Recognition of a DUF192 domain by a minibinder

A surface that mixes hydrocarbon, aromatic rings and charged groups poses a problem of compensation. A binder can gain by covering the nonpolar parts, but each polar group it covers gives up water and needs a new partner. The site considered here, on a DUF192 domain-containing protein from Pseudomonadota, is such a surface, with arginines scattered among the hydrophobic residues of its strands, loops and helix.

Target sequence: MRGGRVHFFDGARRVAGLAAQRTETLLERSRGLLGRDPLAAGDGLLITPCNAVHTFGMGYPIDLVYVARDRRVRKIVSGLRPRRLSWCPGAHAVLELAAGAAARLQLNEGLRMEWCDHA

Starting minibinder, 76 residues: DKELKRKIKKVRKINKILKKILFKIYKKLMKKNKGDGKIQEKIFDLYIILFFTLHNIGNYIITELIDKHNGLPPLF

Folding the sequences together gives this model.
């Protein structure tokens, strides 16, 4: 896992940001949030490469932000319940958020997502 | 470029074979436990978890092959 921040841009304007962890190993990517406490409202988990998510084995809903290789938000799934499947064939990464966070941050398709490592 | 396409095709073929094997095992376990809805639900959940694990492994390997071929760093 690697700590950092995620920022969202509308053109040159930064419109949202949050602290996040990024997966670095195959095991981390496969595990995702499985067996972990729910994300805090201001935290995210960035899984890359990834274009599909399941919530089997989870006990709480999550939000998903799919990002394509051009760093653009391709699809947002709000409040994905446990024991569900989600797929975005064109995505290269998925940002997992606490349920309701995508709406709270006012995220929409087409925003550009950037990652910054902790300094 | 032609060798990259061959490597990707091979990874996808192996991944598809593994997914087919997993599905066959899943079908056998579901049939063996016919009439026990609780056990069948757990077998299905495990199947989904393992299927997506295989999917992610295949996707990772292919992404690494493409990035290495193009001399690209990871996107994030």
């Amino acid at each position: 896992m690697r700590g950092g921040r995620v920022h969202f841009f509308d053109g040159a304007r930064r419109v949202a940001g949050l602290a996040a962890q990024r997966t670095e190993t195959l095991l981390e990517r496969s595990r995702g949030l499985l067996g972990r406490d729910p994300l805090a409202a201001g935290d995210g988990l960035l899984i890359t490469p990834c274009n599909a998510v399941h919530t089997f084995g989870m006990g709480y809903p999550i939000d998903l932000v799919y990002v394509a290789r051009d760093r653009r938000v391709r699809k947002i799934v709000s409040g994905l319940r446990p024991r569900r499947l989600s797929w975005c064939p064109g995505a290269h990464a998925v940002l997992e958020l606490a349920a309701g966070a995508a709406a709270r941050l006012q995220l929409n398709e087409g925003l550009r997502m950037e990652w910054c490592d902790h300094a | 470029d032609k060798e990259l396409k061959r490597k990707i095709k091979k990874v996808r073929k192996i991944n598809k074979i593994l997914k087919k094997i997993l599905f066959k095992i899943y079908k056998k376990l579901m049939k063996k436990n016919k009439g026990d809805g609780k056990i069948q639900e757990k077998i299905f959940d495990l199947y989904i978890i393992l299927f997506f694990t295989l999917h992610n492994i295949g996707n990772y390997i292919i992404t690494e092959l493409i990035d290495k071929h193009n001399g690209l760093p990871p996107l994030f």

The starting binder meets the target through its second helix and its C-terminal loop. Each candidate is made from the running best and compared with it, and all changes are in the binder. Every structure and outcome described here comes from computational prediction, and none from experiment.

1. Binding to the target under F52R is predicted to be impaired. Binder Phe52, in the second helix, rests against target Ala52, Val53, His54 and Leu85. With arginine there is no reliable model of the complex, so the cost of placing a charge on this largely nonpolar patch is only a plausible explanation.

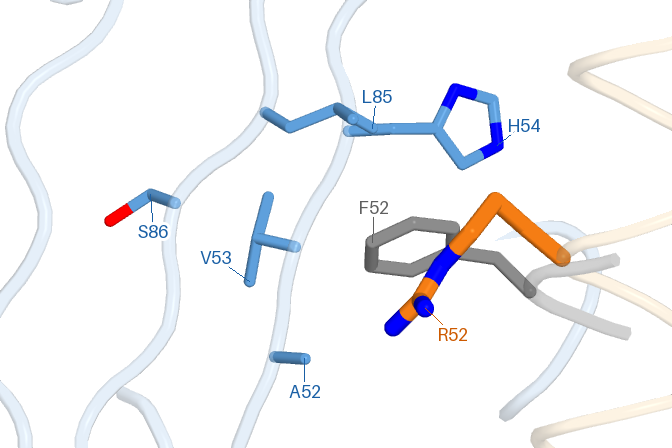
F52R, with the old side chain in gray, the new one in orange, and target Ala52, Val53, His54 and Leu85 in blue. Dashes in these pictures mark polar contacts in a single prediction; the text follows the consensus of the predictions, so the two can differ.

2. The F52H mutation spares predicted affinity for the target. Histidine keeps the contacts with target Ala52, Val53 and His54 and adds a hydrogen bond to the Ala52 backbone. It gives up target Leu85, and binder Ile49 parts from target His54. Polar gain may offset lost packing, and the starting design remains the running best.

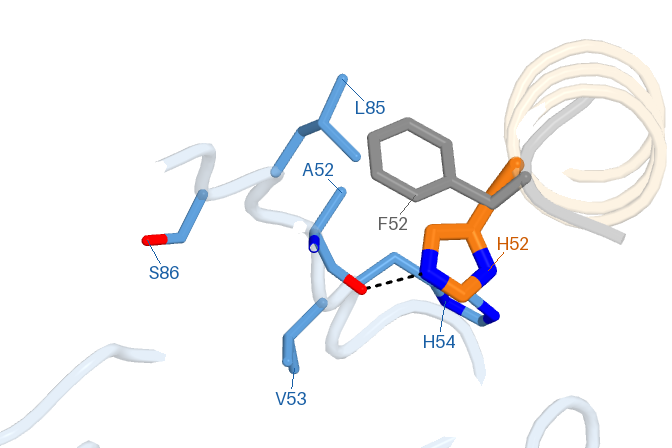
F52H beside target Ala52, Val53, His54 and Leu85.

3. The binder bearing H55Y+L75V is predicted to outperform the running best by a wide margin. In the helix, Tyr55 retains histidine's hydrogen bond to target Asn51 and also lays its larger ring against Asn51 and Ala52. In the terminal loop, Val75 loses leucine's packing with target Arg71 but keeps the backbone hydrogen bond to it, while binder Phe76 exchanges target Thr48 for Val67. The added ring packing may help, but neither change is tested alone. Both are carried forward.

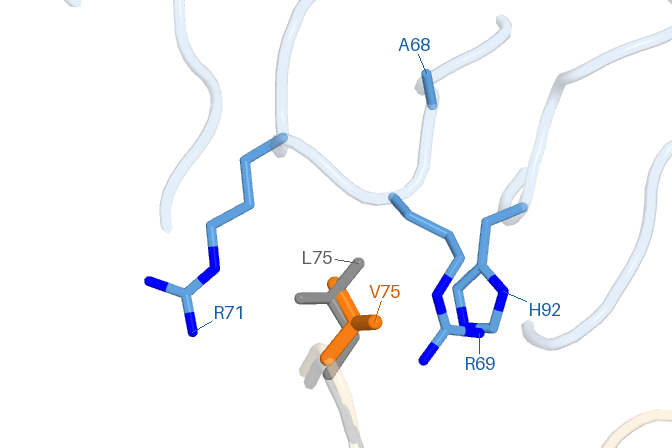
L75V beside target Arg69, Arg71 and His92.

4. Predicted binding under N56Q is preserved. Binder Asn56, in the helix, only grazes the target, whereas the longer glutamine reaches the backbone of target Ala52 with a hydrogen bond. That bond may do little more than replace one to water, and the change is not kept.

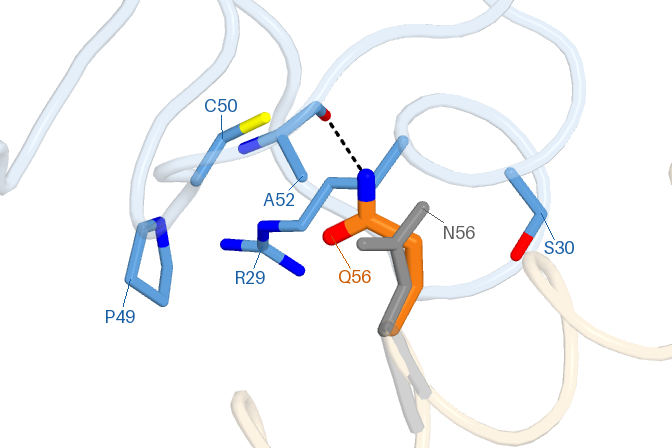
N56Q near target Arg29, Ser30 and Ala52.

5. The F52H+Y60Q mutations spare computed affinity. His52 again trades target Leu85 for a bond to the target Ala52 backbone, and binder Ile48 takes up the Leu85 contact. Further along the helix, Gln60 covers target Leu26, Arg29 and Pro49 as tyrosine does and hydrogen-bonds to Arg29. These neutral polar groups seem tolerated, but are not adopted.

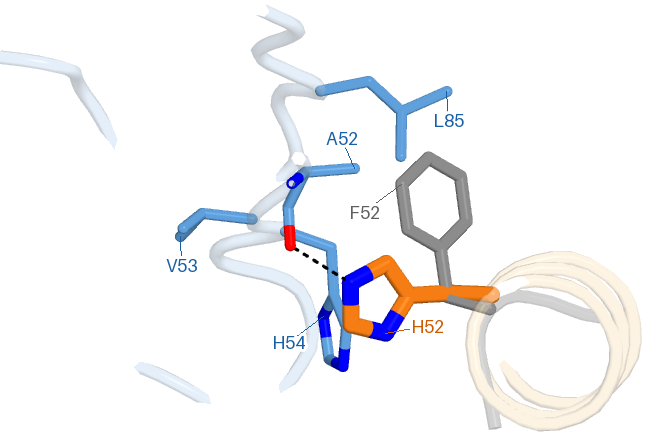
F52H against target Ala52, Val53, His54 and Leu85.

6. The binder bearing D45E+F52W is predicted to underperform the running best. Glu45, in the helix, preserves aspartate's contact with target Phe56 and its salt bridge to Arg83, and adds packing against that arginine. Trp52 loses target Leu85 despite its size. Either larger side chain may fit less well, and this pair cannot show which.

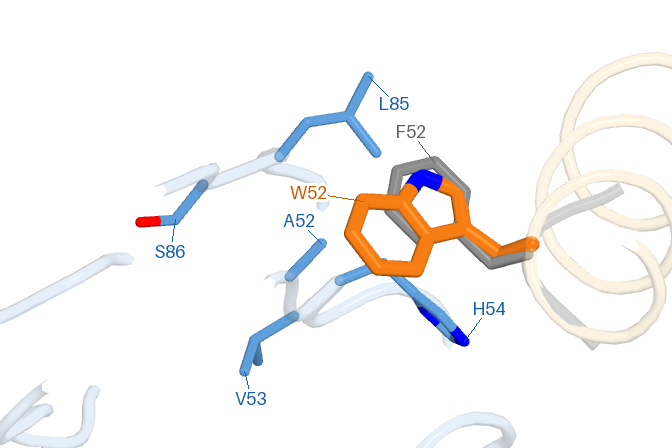
F52W beside target Ala52, Val53, His54 and Leu85.

7. Modelled binding under E41Y+N59M is preserved. Both positions lie in the second helix: Tyr41 forfeits the salt bridge to target Arg83, while Met59 settles against target Cys50 and Asn51, which asparagine hardly reaches. Elsewhere, binder Lys19 and Tyr26 gain contacts as binder Phe44, Ile49 and Tyr55 lose some. Gains and losses appear to cancel, and the running best stands.

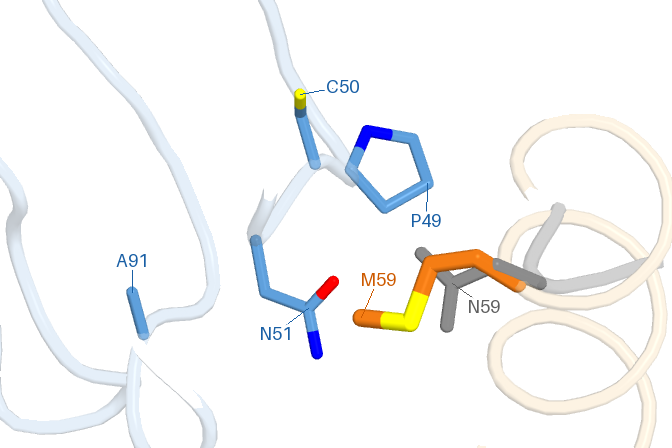
N59M near target Pro49, Cys50 and Asn51.

8. The L72I mutation leaves predicted affinity much as it is. Leu72, in the binder's terminal loop, merely brushes target Arg69, and isoleucine makes no lasting contact. Moving a methyl branch so near the edge of the interface presumably matters little.

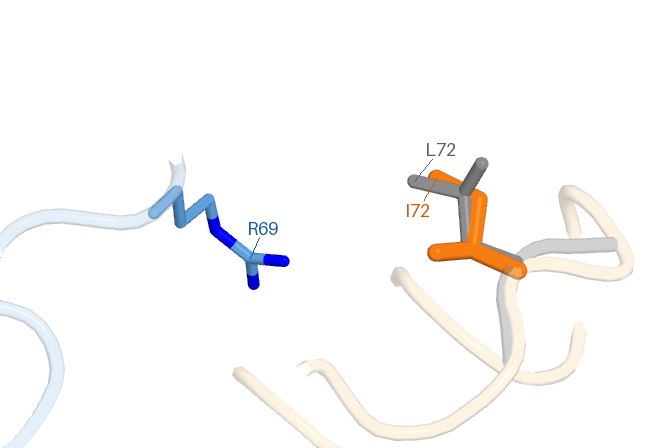
L72I near target Arg69.

9. The binder bearing N59F is predicted to outperform the running best. Where asparagine scarcely meets target Pro49, Cys50 and Asn51, phenylalanine lies against that whole stretch of loop. A broad, rigid ring probably suits the proline and its neighbours, burying surface without burying a polar group of its own. This single change is carried forward.

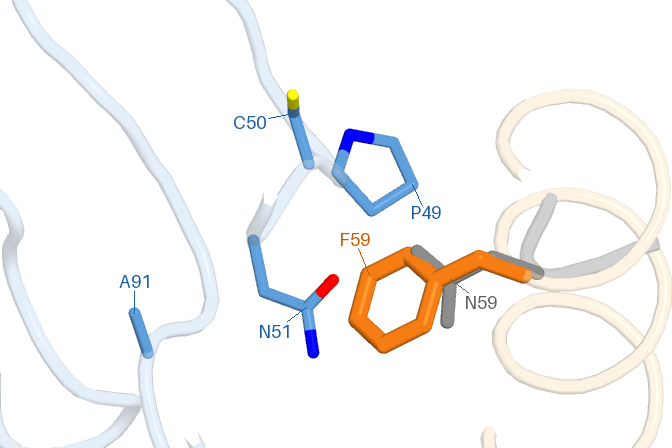
N59F beside target Pro49, Cys50 and Asn51.

10. Binding under N56Q+Y60Q is expected to be preserved. Here Gln56 makes only glancing contacts, while Gln60 keeps tyrosine's packing partners and adds a hydrogen bond to target Arg29. The extra bond again brings no evident advantage, and the pair is set aside.

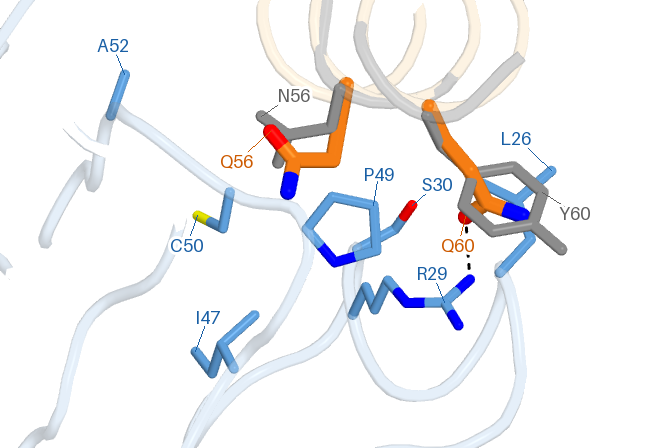
N56Q+Y60Q among target Leu26, Arg29, Pro49 and Ala52.

11. The D67A mutation spares predicted affinity, although it removes a salt bridge between the binder's helix and target Arg69. Binder Leu72 now leans on that arginine and the backbone of binder Pro73 hydrogen-bonds to it, while Phe76 loses target Val67. The loop may compensate, or the ion pair may be worth little in water. The running best keeps Asp67.

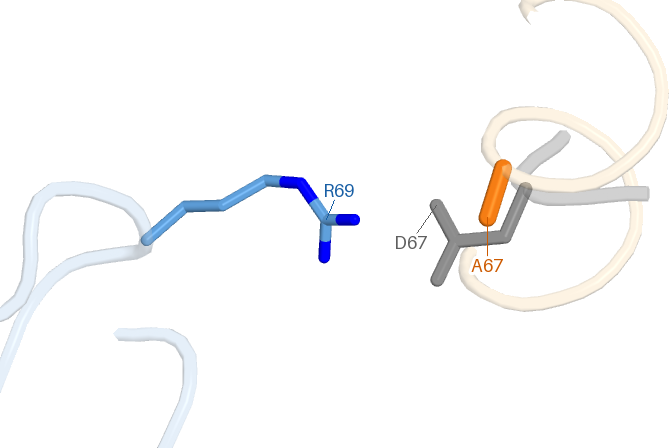
D67A beside target Arg69.

12. The binder bearing N56Q, now in the presence of Phe59, is predicted to perform like the running best. Glutamine again replaces asparagine's faint contacts with a hydrogen bond to the backbone of target Ala52. By itself this appears insufficient, and the running best is unchanged.

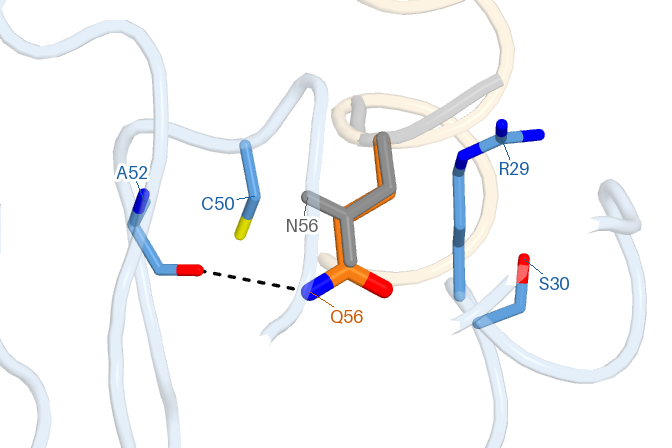
N56Q near target Arg29, Cys50 and Ala52.

13. Predicted binding under E41Q+F59P is severely impaired. Gln41 still touches target Arg83 but cannot form the salt bridge, and Pro59 abandons target Pro49, Cys50 and Asn51. Proline also lacks the backbone NH that a helix needs. It is the likelier cause, since candidate 7 tolerates loss of the same salt bridge, but the two changes are not separated.

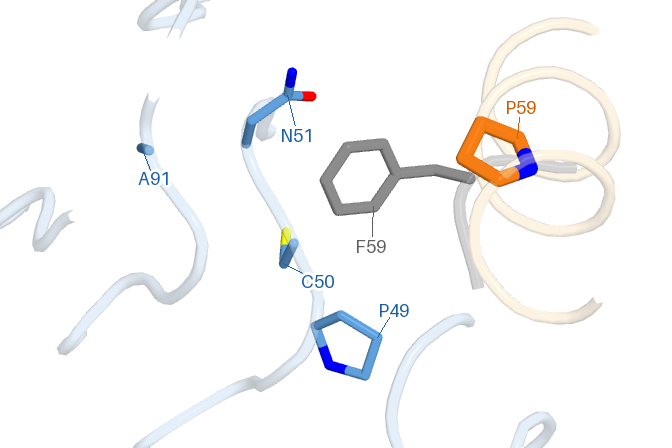
F59P beside target Pro49, Cys50 and Asn51.

14. The F52W+F59Y mutations spare modelled affinity. Trp52 touches target Ala52 and Leu85 but loses Val53 and His54. Tyr59 keeps the ring's packing and adds a hydrogen bond to the backbone of target Ala91. Both changes may be neutral, or one may offset the other, and neither is kept.

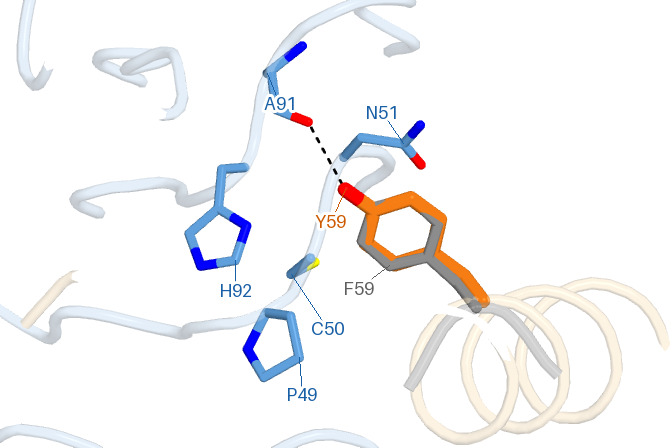
F59Y beside target Pro49, Cys50, Asn51 and Ala91.

15. The binder bearing Y55H+Y60D is predicted to underperform the running best. His55 still hydrogen-bonds to target Asn51, but loses the packing against Asn51 and Ala52 and the hydrogen bond that Tyr55 now makes to target Trp87. Asp60 forms a salt bridge with target Arg29 while giving up packing against Arg29 and Pro49. The ion pair apparently fails to repay the loss of the tyrosine rings, though each change's share is unknown.

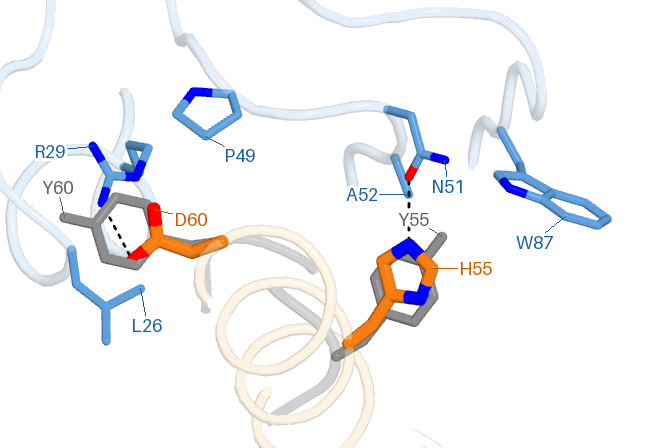
Y55H+Y60D among target Leu26, Arg29, Pro49, Asn51 and Trp87.

16. Computed binding under Y60Q alone is preserved. Glutamine maintains contact with target Leu26, Arg29 and Pro49 and hydrogen-bonds to Arg29, which also gains a salt bridge from binder Glu64. Position 60 thus seems not to require an aromatic ring, although the running best retains tyrosine.

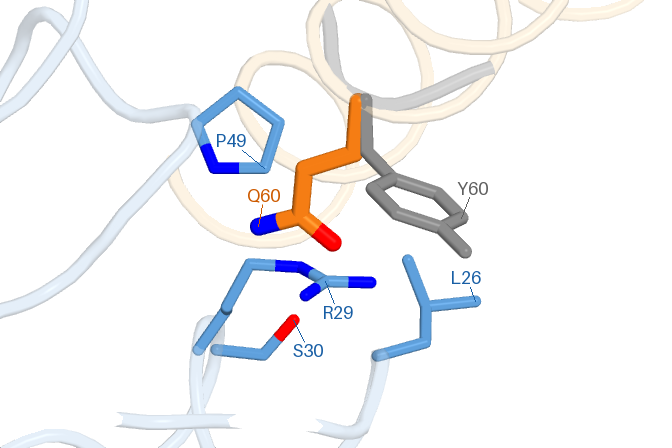
Y60Q beside target Leu26, Arg29 and Pro49.

17. The F52V+N56Q mutations boost predicted affinity for the target. Of phenylalanine's partners, Val52 keeps only target His54, while Gln56 bonds to the backbone of target Ala52. Binder Ile48 gains packing against target Leu85, as does binder Tyr55 against target Trp87. Since N56Q alone is neutral in candidate 12, the gain seems to require valine, whether by itself or together with glutamine. A smaller side chain may let its neighbours settle closer. Both changes are carried forward.

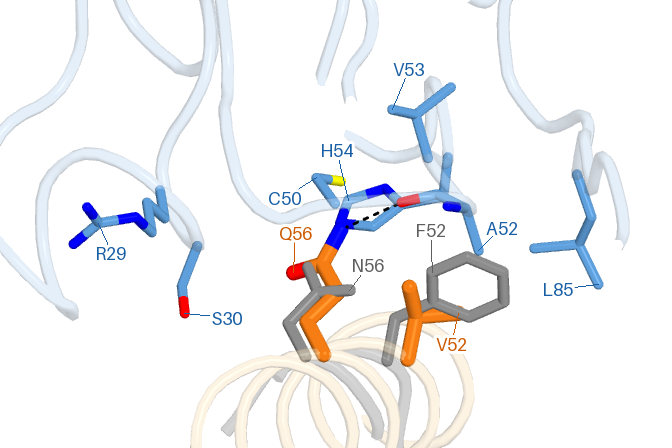
F52V+N56Q among target Ala52, Val53, His54 and Leu85.

18. The binder bearing Y60Q+T63Q is predicted to perform like the running best. Thr63, in the helix, touches only target Pro49, whereas Gln63 also reaches target His92 and forms hydrogen bonds with Arg69 and His92. Gln60 bonds to target Arg29, and binder Phe76 loses target Trp115. The richer polar network may only repay its desolvation and the lost packing, and the pair is not adopted.

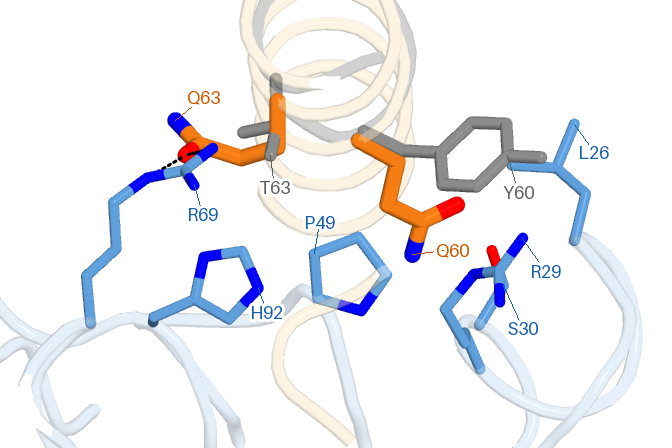
Y60Q+T63Q among target Arg29, Pro49, Arg69 and His92.

19. Binding under I57H+V75Y is predicted to be impaired. His57, in the helix, meets target Leu26 as isoleucine does. Tyr75 keeps valine's contacts with target Arg69 and His92, adds Arg71 and Ala93, and bonds to the target Ala68 backbone, while binder Phe76 loses target Val67. The contacts do not readily explain the decline. A polar ring against leucine, or crowding of the terminal loop, could be responsible.

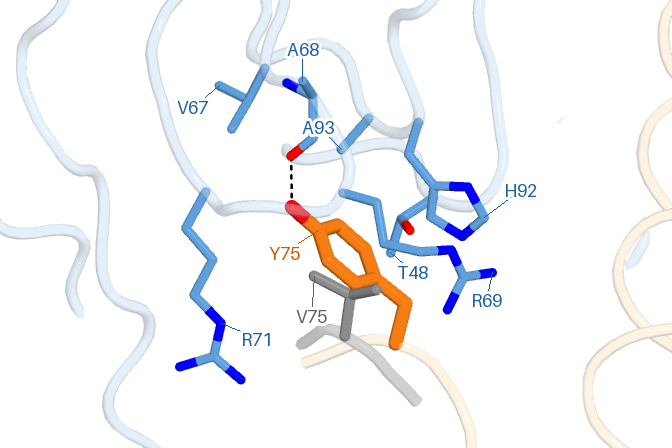
V75Y beside target Ala68, Arg69, Arg71, His92 and Ala93.

The best design overall is candidate 17, which carries F52V+H55Y+N56Q+N59F+L75V. It is predicted to bind far better than the starting design, and its interface is modelled with confidence.

Final sequence: DKELKRKIKKVRKINKILKKILFKIYKKLMKKNKGDGKIQEKIFDLYIILFVTLYQIGFYIITELIDKHNGLPPVF

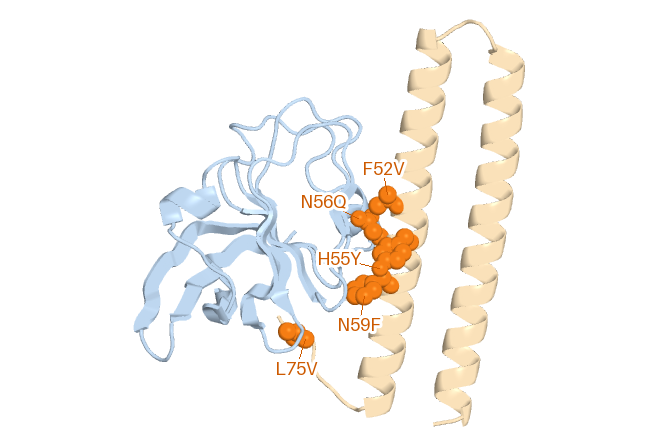
The whole final complex, with the target in pale blue, the binder in pale orange and the side chains that differ from the start as orange spheres.

The predictions favor a helix that covers the target's nonpolar surface with side chains of matched size. At its centre they favor tyrosine at binder position 55, against target Asn51, Ala52 and Trp87, and an aromatic ring at 59, over target Pro49, Cys50 and Asn51. The evidence is cleanest for Phe59, since Tyr55 arrives together with Val75. Beside these rings, a compact valine at 52 is favored in combination with glutamine at 56.

On one side of this centre, binder Phe44, Ile48 and Ile49 gather around target Phe56, and binder Asp45 pairs with target Arg83. On the other, binder Ile57 meets target Leu26, Val75 meets target Arg69 and His92, and Phe76 lodges among target Leu46, Val67, Ala93, Met113 and Trp115. These contacts suggest keeping the hydrophobic residues and the acid, although none is tested in isolation. Binder position 60 accepts tyrosine or glutamine, and positions 67 and 72 tolerate the replacements tried.

The predictions disfavor arginine at 52 and, with the uncertainty of paired changes, proline at 59, as well as D45E+F52W, Y55H+Y60D and I57H+V75Y. Added hydrogen bonds and salt bridges do not by themselves raise predicted affinity here, whereas each predicted gain comes with new packing against the target.